# Minibinder design against a Bacillaceae helix-turn-helix protein

Target sequence: MKDVNVILINLDFLKAYLKDKDISQSQFADKVGVTQTTVNRIMNGKRNPGGKFIAGVLRSFNDLSFDEVFYYDKALSTE

Starting binder: SKIREEIDDFFDDLEMLFEELGMPGIVKSFKEAFRGMSYEELIELLKEIKKLLKKFLEELQNEEYSNFLIESMIVNDILEVDELIEEIKEELQ

Backbone model:
């Protein structure tokens, strides 16, 4: 079994950041360049962030670093 | 539909990933083709994409140096394929 990692979101941090900046989910989706459906799925743990979400967050919020918003975690083998 | 919107967003993720892997243009064909596919055809396409992603992951893991970001993006996309297939199957029921 090969070790693999996933990228996860510090959801409590991201939600607090958006609340502090008074940014709605709709505004967040527009800034990141994904649909509200994708934001909703990610914020509810229905999927992990994809490359467009990750790049969009870091591009649109230059006061945030990767390590503040995201982290790596060990995952099961991807058969 | 909501599923097709989700698949379209996923293909945007794939397009970014494949550009980083030095293979631009492959995903564009998937994005244009999937809109006319049945749910059964979409499942088969997603299965082929998963096979391709697993192949890339194996190739990257055999390299001399770590590529945590790209490898982890591939893993996230593999997991999303599984979720999308399951969602399509639920719509078929």
């Amino acid at each position: 079994m090969k070790d693999v990692n996933v990228i996860l979101i510090n959801l409590d941090f991201l939600k607090a950041y958006l609340k502090d900046k008074d940014i709605s989910q709709s505004q967040f989706a527009d800034k990141v360049g994904v649909t509200q459906t994708t934001v909703n799925r990610i914020m509810n743990g229905k999927r992990n962030p994809g490359g467009k979400f990750i790049a969009g967050v870091l591009r649109s919020f230059n006061d945030l670093s990767f390590d503040e918003v995201f982290y790596y975690d060990k995952a099961l083998s991807t058969e | 539909s909501k599923i097709r919107e989700e698949i379209d967003d996923f293909f945007d993720d794939l397009e970014m990933l494949f550009e980083e892997l030095g293979m631009p243009g492959i995903v564009k064909s998937f994005k244009e083709a999937f809109r006319g596919m049945s749910y059964e055809e979409l499942i088969e396409l997603l299965k082929e994409i998963k096979k391709l992603l697993k192949k890339f992951l194996e190739e990257l893991q055999n390299e001399e140096y770590s590529n945590f970001l790209i490898e982890s993006m591939i893993v996230n996309d593999i997991l999303e394929v599984d979720e999308l297939i399951e969602e399509i199957k639920e719509e078929l029921q």

All structures and effects described here come from computer prediction, not from measurement.

## Binder helices 1 and 4 at target G50–K52 and N5–I7

The first variant combines D9N, D13L and S72K, and comes out far behind the starting design in the prediction. Originally, binder D9 hydrogen-bonds to target T35 and T38, D13 engages target R47 and the K52 backbone, and S72 nestles against target V6, I7 and Y72. The mutant cannot be placed reliably on the target. Lysine may be too large for position 72, but the mutations cannot be judged separately.

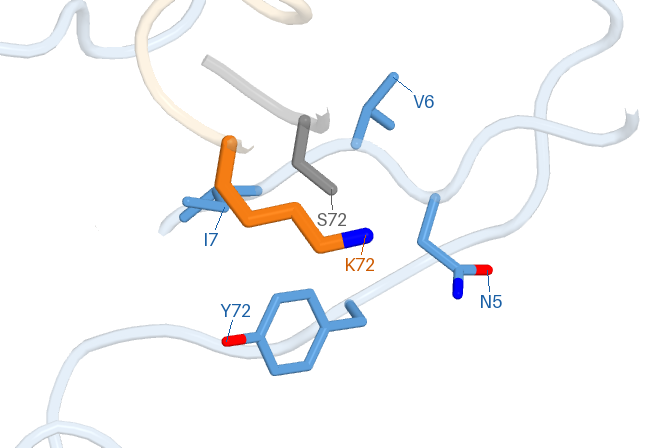
S72K beside target N5, V6, I7 and Y72, with the old side chain gray, the new one orange and target residues blue. Dashes in these pictures mark polar contacts in a single prediction; the text follows the consensus of the predictions, so the two can differ.

With the starting design still the baseline, D13E, V75F and E83D give a large predicted loss. Binder E13 reaches the target backbone at G51 and K52 but forfeits the salt bridge to R47, as does binder E80. F75 trades target T78 for A75, while position 83 stays peripheral. Keeping the charge at 13 may not be enough.

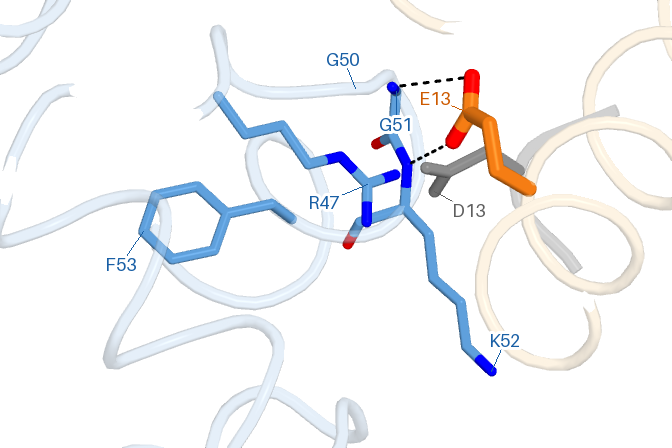
D13E with target R47 and G50–F53.

E6P, D13K and K54Y are predicted to impair binding severely. They replace residues that form salt bridges with target R41 and R47 and hydrogen bonds with the target's C-terminal backbone, and no dependable complex emerges. Proline may distort helix 1, and lysine at 13 would face the positively charged target R47 and K52.

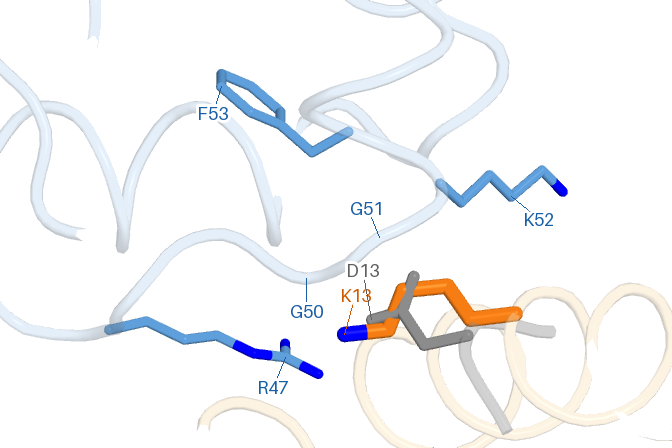
D13K with target R47 and G50–F53.

The variant carrying M16I and L21M comes out ahead in the prediction and becomes the baseline. Binder I16 keeps methionine's contacts with target G51 and K52 but no longer reaches A55, and position 21 has no consistent target contact before or after. Binder N76 gains a hydrogen bond to target N48; the mutated residues' own contacts do not explain the gain.

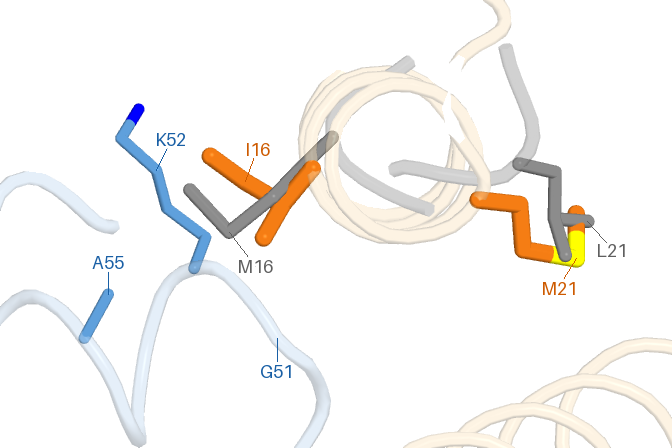
M16I and L21M, shown with target G51, K52 and A55.

With K2N, D13E, Q61S and V75I, computed binding goes down sharply. This time binder E13 keeps the salt bridge to target R47, but its backbone hydrogen bond moves from target K52 to G51. S61 withdraws from target K2, I75 loses target V6, and binder N76 and E80 lose their bonds to target N48 and R47. Glutamate's extra length may displace neighboring contacts.

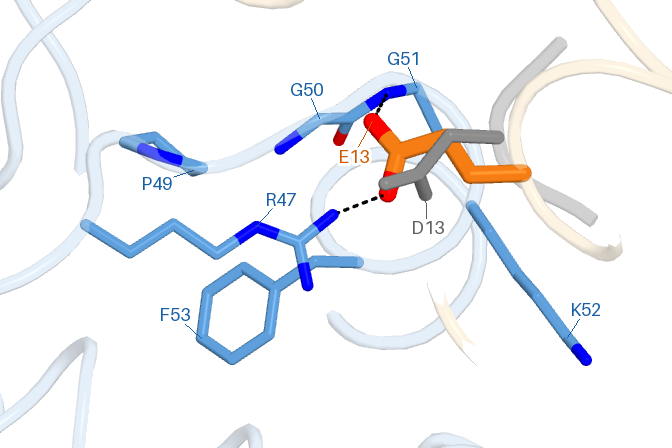
D13E with target R47 and P49–F53.

## The T35–R47 surface and the target's N-terminal segment

D9S, K54R and F68V leave predicted binding about the same. Binder S9 gives up target T35 but still hydrogen-bonds to T38, V68 still rests against target Y72, and position 54 only grazes the target's tail either way. Smaller side chains appear sufficient at 9 and 68, though variants that merely match the baseline are not carried forward.

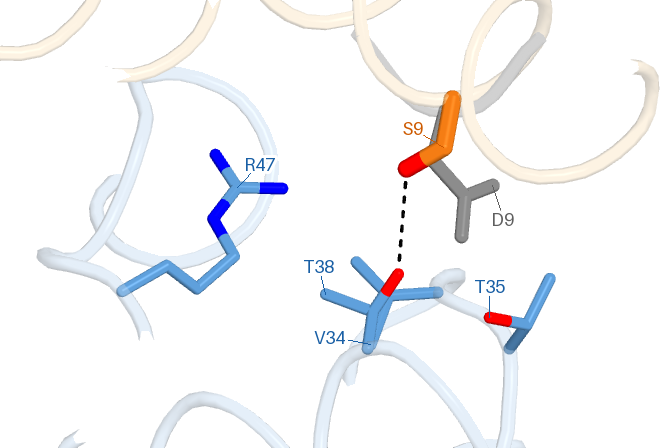
D9S near target V34, T35, T38 and R47.

The pair L69V and E80D is predicted to diminish binding greatly. In the baseline, binder L69 touches target F66, and E80 forms salt bridges with target R41 and R47. Both side chains become shorter, and the binder's placement becomes uncertain. Lost reach is a plausible cause, at either position or both.

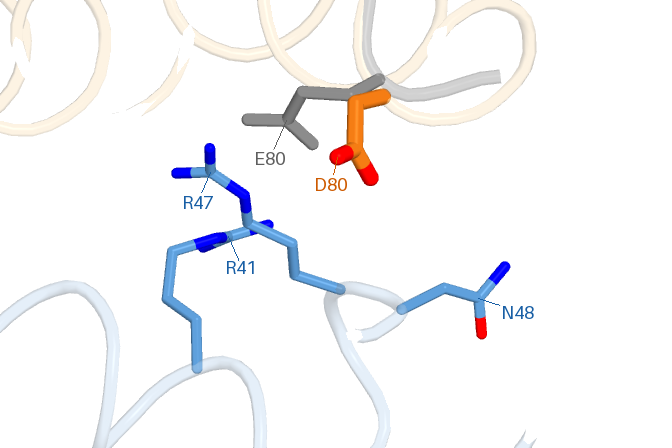
E80D near target R41, R47 and N48.

For E6S, I49V and V75A, the prediction is essentially unchanged. Binder S6 largely releases target T37 and R41, A75 keeps target V4 but loses V6, and position 49 lies outside the interface. New contacts from binder L57 to target V4 and from binder Q61 to the target K2 backbone may compensate.

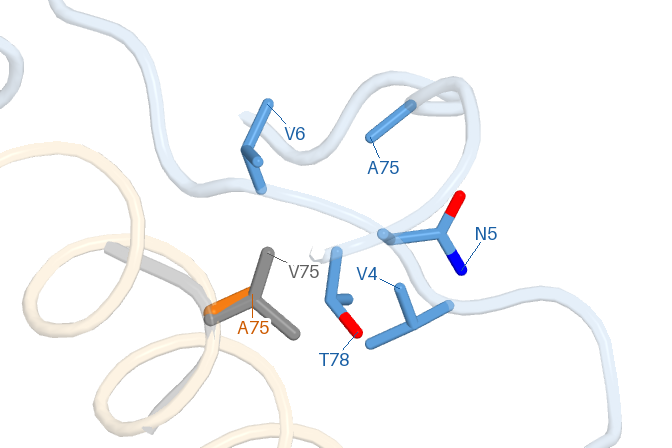
V75A among target V4–V6, A75 and T78.

A variant with D12L, L57Y, Q61M and E80K comes out level in the prediction. Binder L12 and K80 still touch target K52 and R47, respectively, but without salt bridges. Y57 settles against target V4 as M61 leaves target K2. Target R47 also switches its salt bridge from binder D13 to E6, which suggests that this charge network can rearrange.

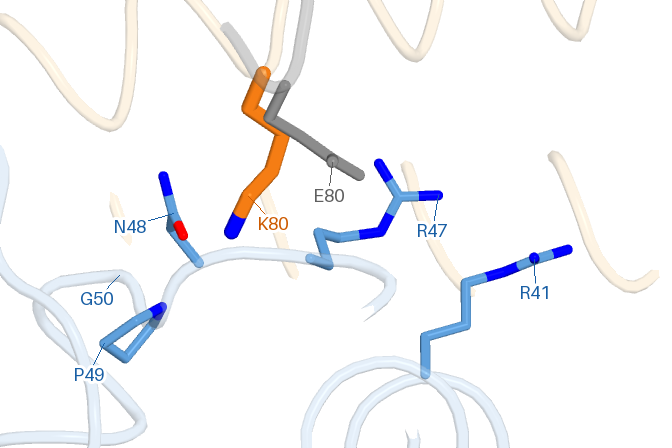
E80K with target R41 and R47–G50.

E5D, D9E, M73L and E80Q produce no clear change in computed binding. Binder D5 sits clear of the target, E9 retains hydrogen bonds to target T35 and T38, and L73 makes firmer contact with target I7. Q80 lies against target R47 with no salt bridges, another sign that an acid at 80 is dispensable.

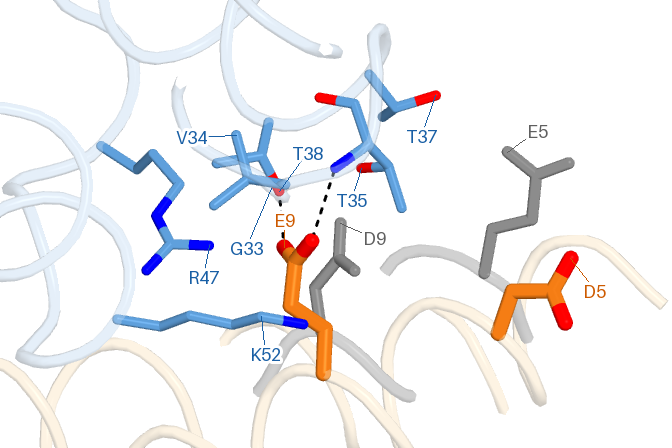
D9E and E5D with target G33–T35, T37, T38, R47 and K52.

## Binder helix 4 around target I7

L57F, N76K and D77Q bring a large predicted loss. No trustworthy bound arrangement is found. Binder L57 and D77 only skim the target in the baseline, whereas N76 hydrogen-bonds to target N48 and the backbone of I7 and P49. N76K is therefore the likeliest cause: an amide both donates and accepts hydrogen bonds, while the longer lysine only donates.

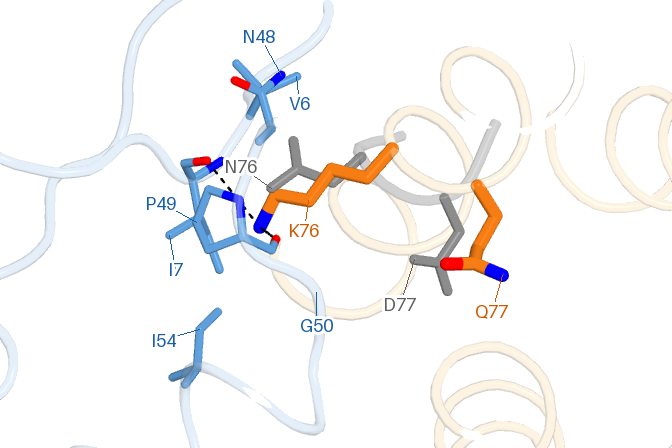
N76K and D77Q with target V6, I7, N48–G50 and I54.

E5D, L69F and S72G together are predicted to improve binding, and all three join the baseline. Where leucine touches only target F66, binder F69 spans a hydrophobic patch of target I7, I54 and F66. G72 surrenders most of serine's contacts, including a hydrogen bond to the target N5 backbone, but binder E71 now bonds there, and D5 meets target T35. Glycine may let the helix settle while the aromatic ring fills the patch, though neither effect is isolated.

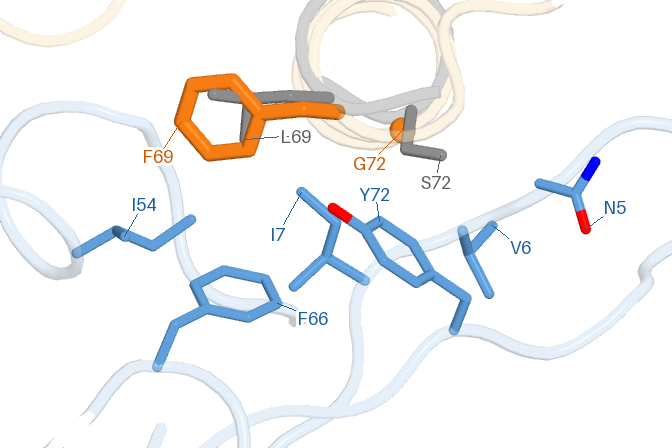
S72G and L69F with target N5–I7, I54, F66 and Y72.

## Polar contacts and flanking positions on helices 1 and 4

With D5A, D13E, L57N and E80Q, the design falls far behind in the prediction. Binder E13 keeps the backbone hydrogen bonds to target G51 and K52, but positions 13 and 80 both lose their salt bridges to target R47. A5 loses target T35, and position 57 remains marginal. Since an earlier variant tolerates E80Q, suspicion again falls on D13E.

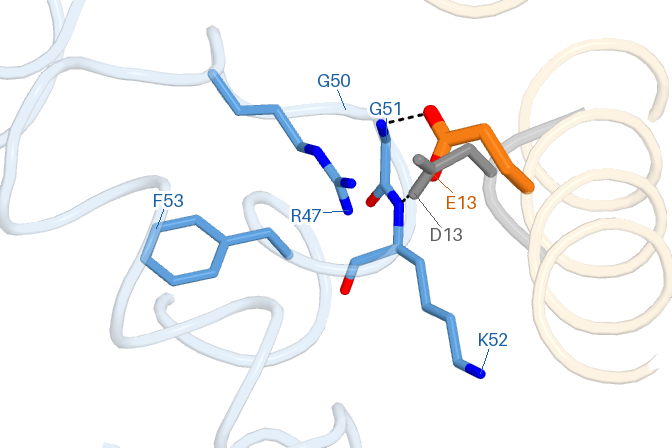
D13E beside target R47 and G50–F53.

K2N, E6R, N76G and E87R send computed binding steeply down. Binder G76 loses all of asparagine's hydrogen bonds, and R6 replaces a salt bridge to target R41 with a nearby like charge. Either could account for the loss. Binder positions 2 and 87 give up only glancing contacts.

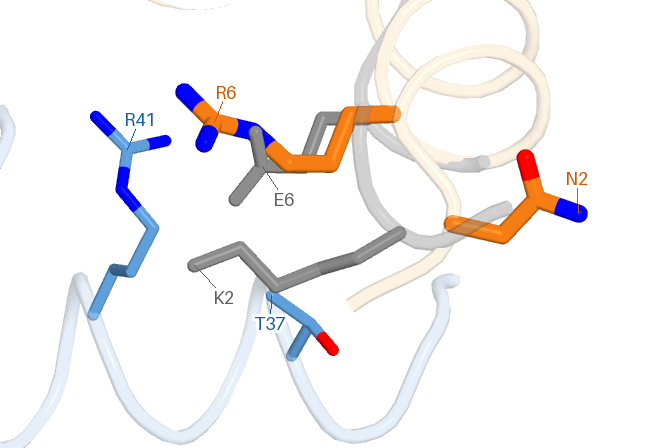
E6R and K2N near target T37 and R41.

E6S, F68I, E71I and V75S have little net effect on predicted binding. Binder I68 preserves the contacts with target N5 and Y72, while S6 loses the salt bridge to target R41. I71 drops glutamate's hydrogen bonds to target N5, but S75 picks up that residue's backbone, perhaps offsetting the loss.

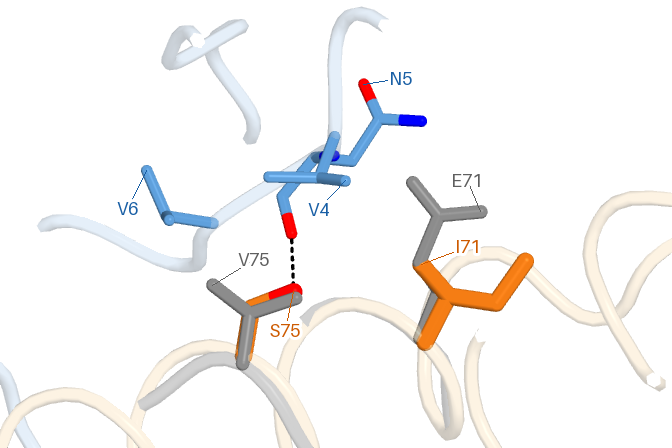
V75S and E71I along target V4–V6.

E6S, E71I, M73L and E83M yield a predicted gain and are kept. Binder S6 trades the salt bridge to target R41 for a hydrogen bond, and I71 lies against target V4 and N5 without hydrogen bonds. L73 and M83, at previously marginal positions, now rest on target I7 and R47, respectively. The first three mutations also occur in neutral variants, so methionine covering arginine's aliphatic stem may contribute, but the combination could equally be responsible.

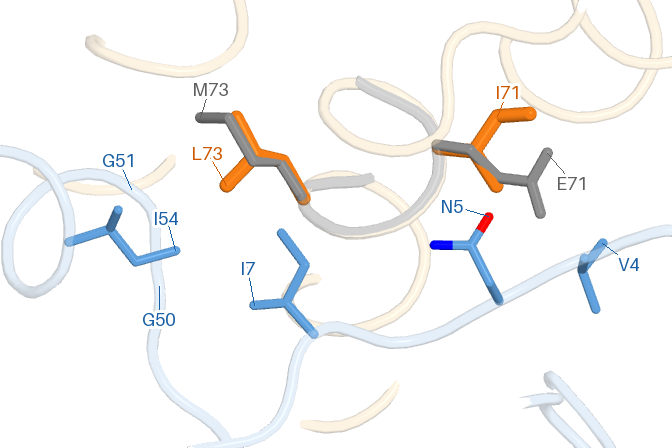
E71I and M73L with target V4, N5, I7, G50, G51 and I54.

## The whole interface

This last variant is the best overall and comes out far ahead of the start in the prediction, with a confidently modelled interface. It carries E5D, E6S, M16I, L21M, L69F, E71I, S72G, M73L and E83M.

Final binder: SKIRDSIDDFFDDLEILFEEMGMPGIVKSFKEAFRGMSYEELIELLKEIKKLLKKFLEELQNEEYSNFFIIGLIVNDILEVDMLIEEIKEELQ

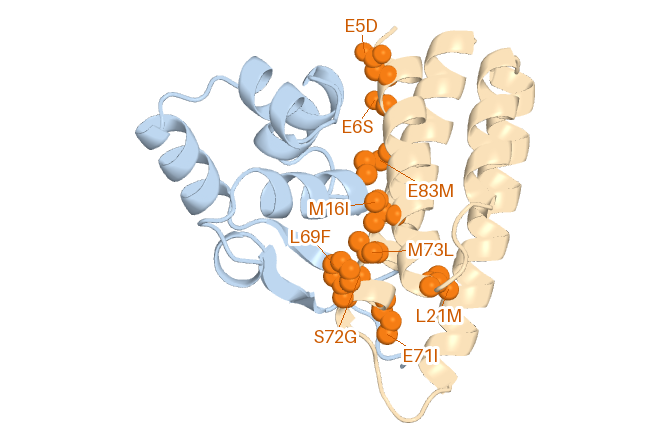
The final complex, with the target pale blue, the binder pale orange and side chains that differ from the start as orange spheres.

The predictions favor two short polar anchors that bond to the target's backbone: binder D13 at target G51 and K52, beside R47, and binder N76 between target I7, N48 and P49. Every variant replacing either, even with glutamate at 13, shows a large predicted loss, although other mutations always accompany the change.

Along helix 4, they favor hydrophobic coverage: an aromatic residue at 69 for target I7, I54 and F66, a very small residue at 72, and nonpolar side chains at 71, 73 and 83, all supported only in combination. Binder position 9 accepts aspartate, glutamate or serine, each hydrogen-bonding to target T38. Positions 68 and 75 tolerate smaller residues, and the salt bridges from 6, 12 and 80 appear replaceable.

Besides changes to the anchors, the predictions suggest avoiding proline or arginine at binder position 6, lysine at 72, and shortening 69 and 80 together.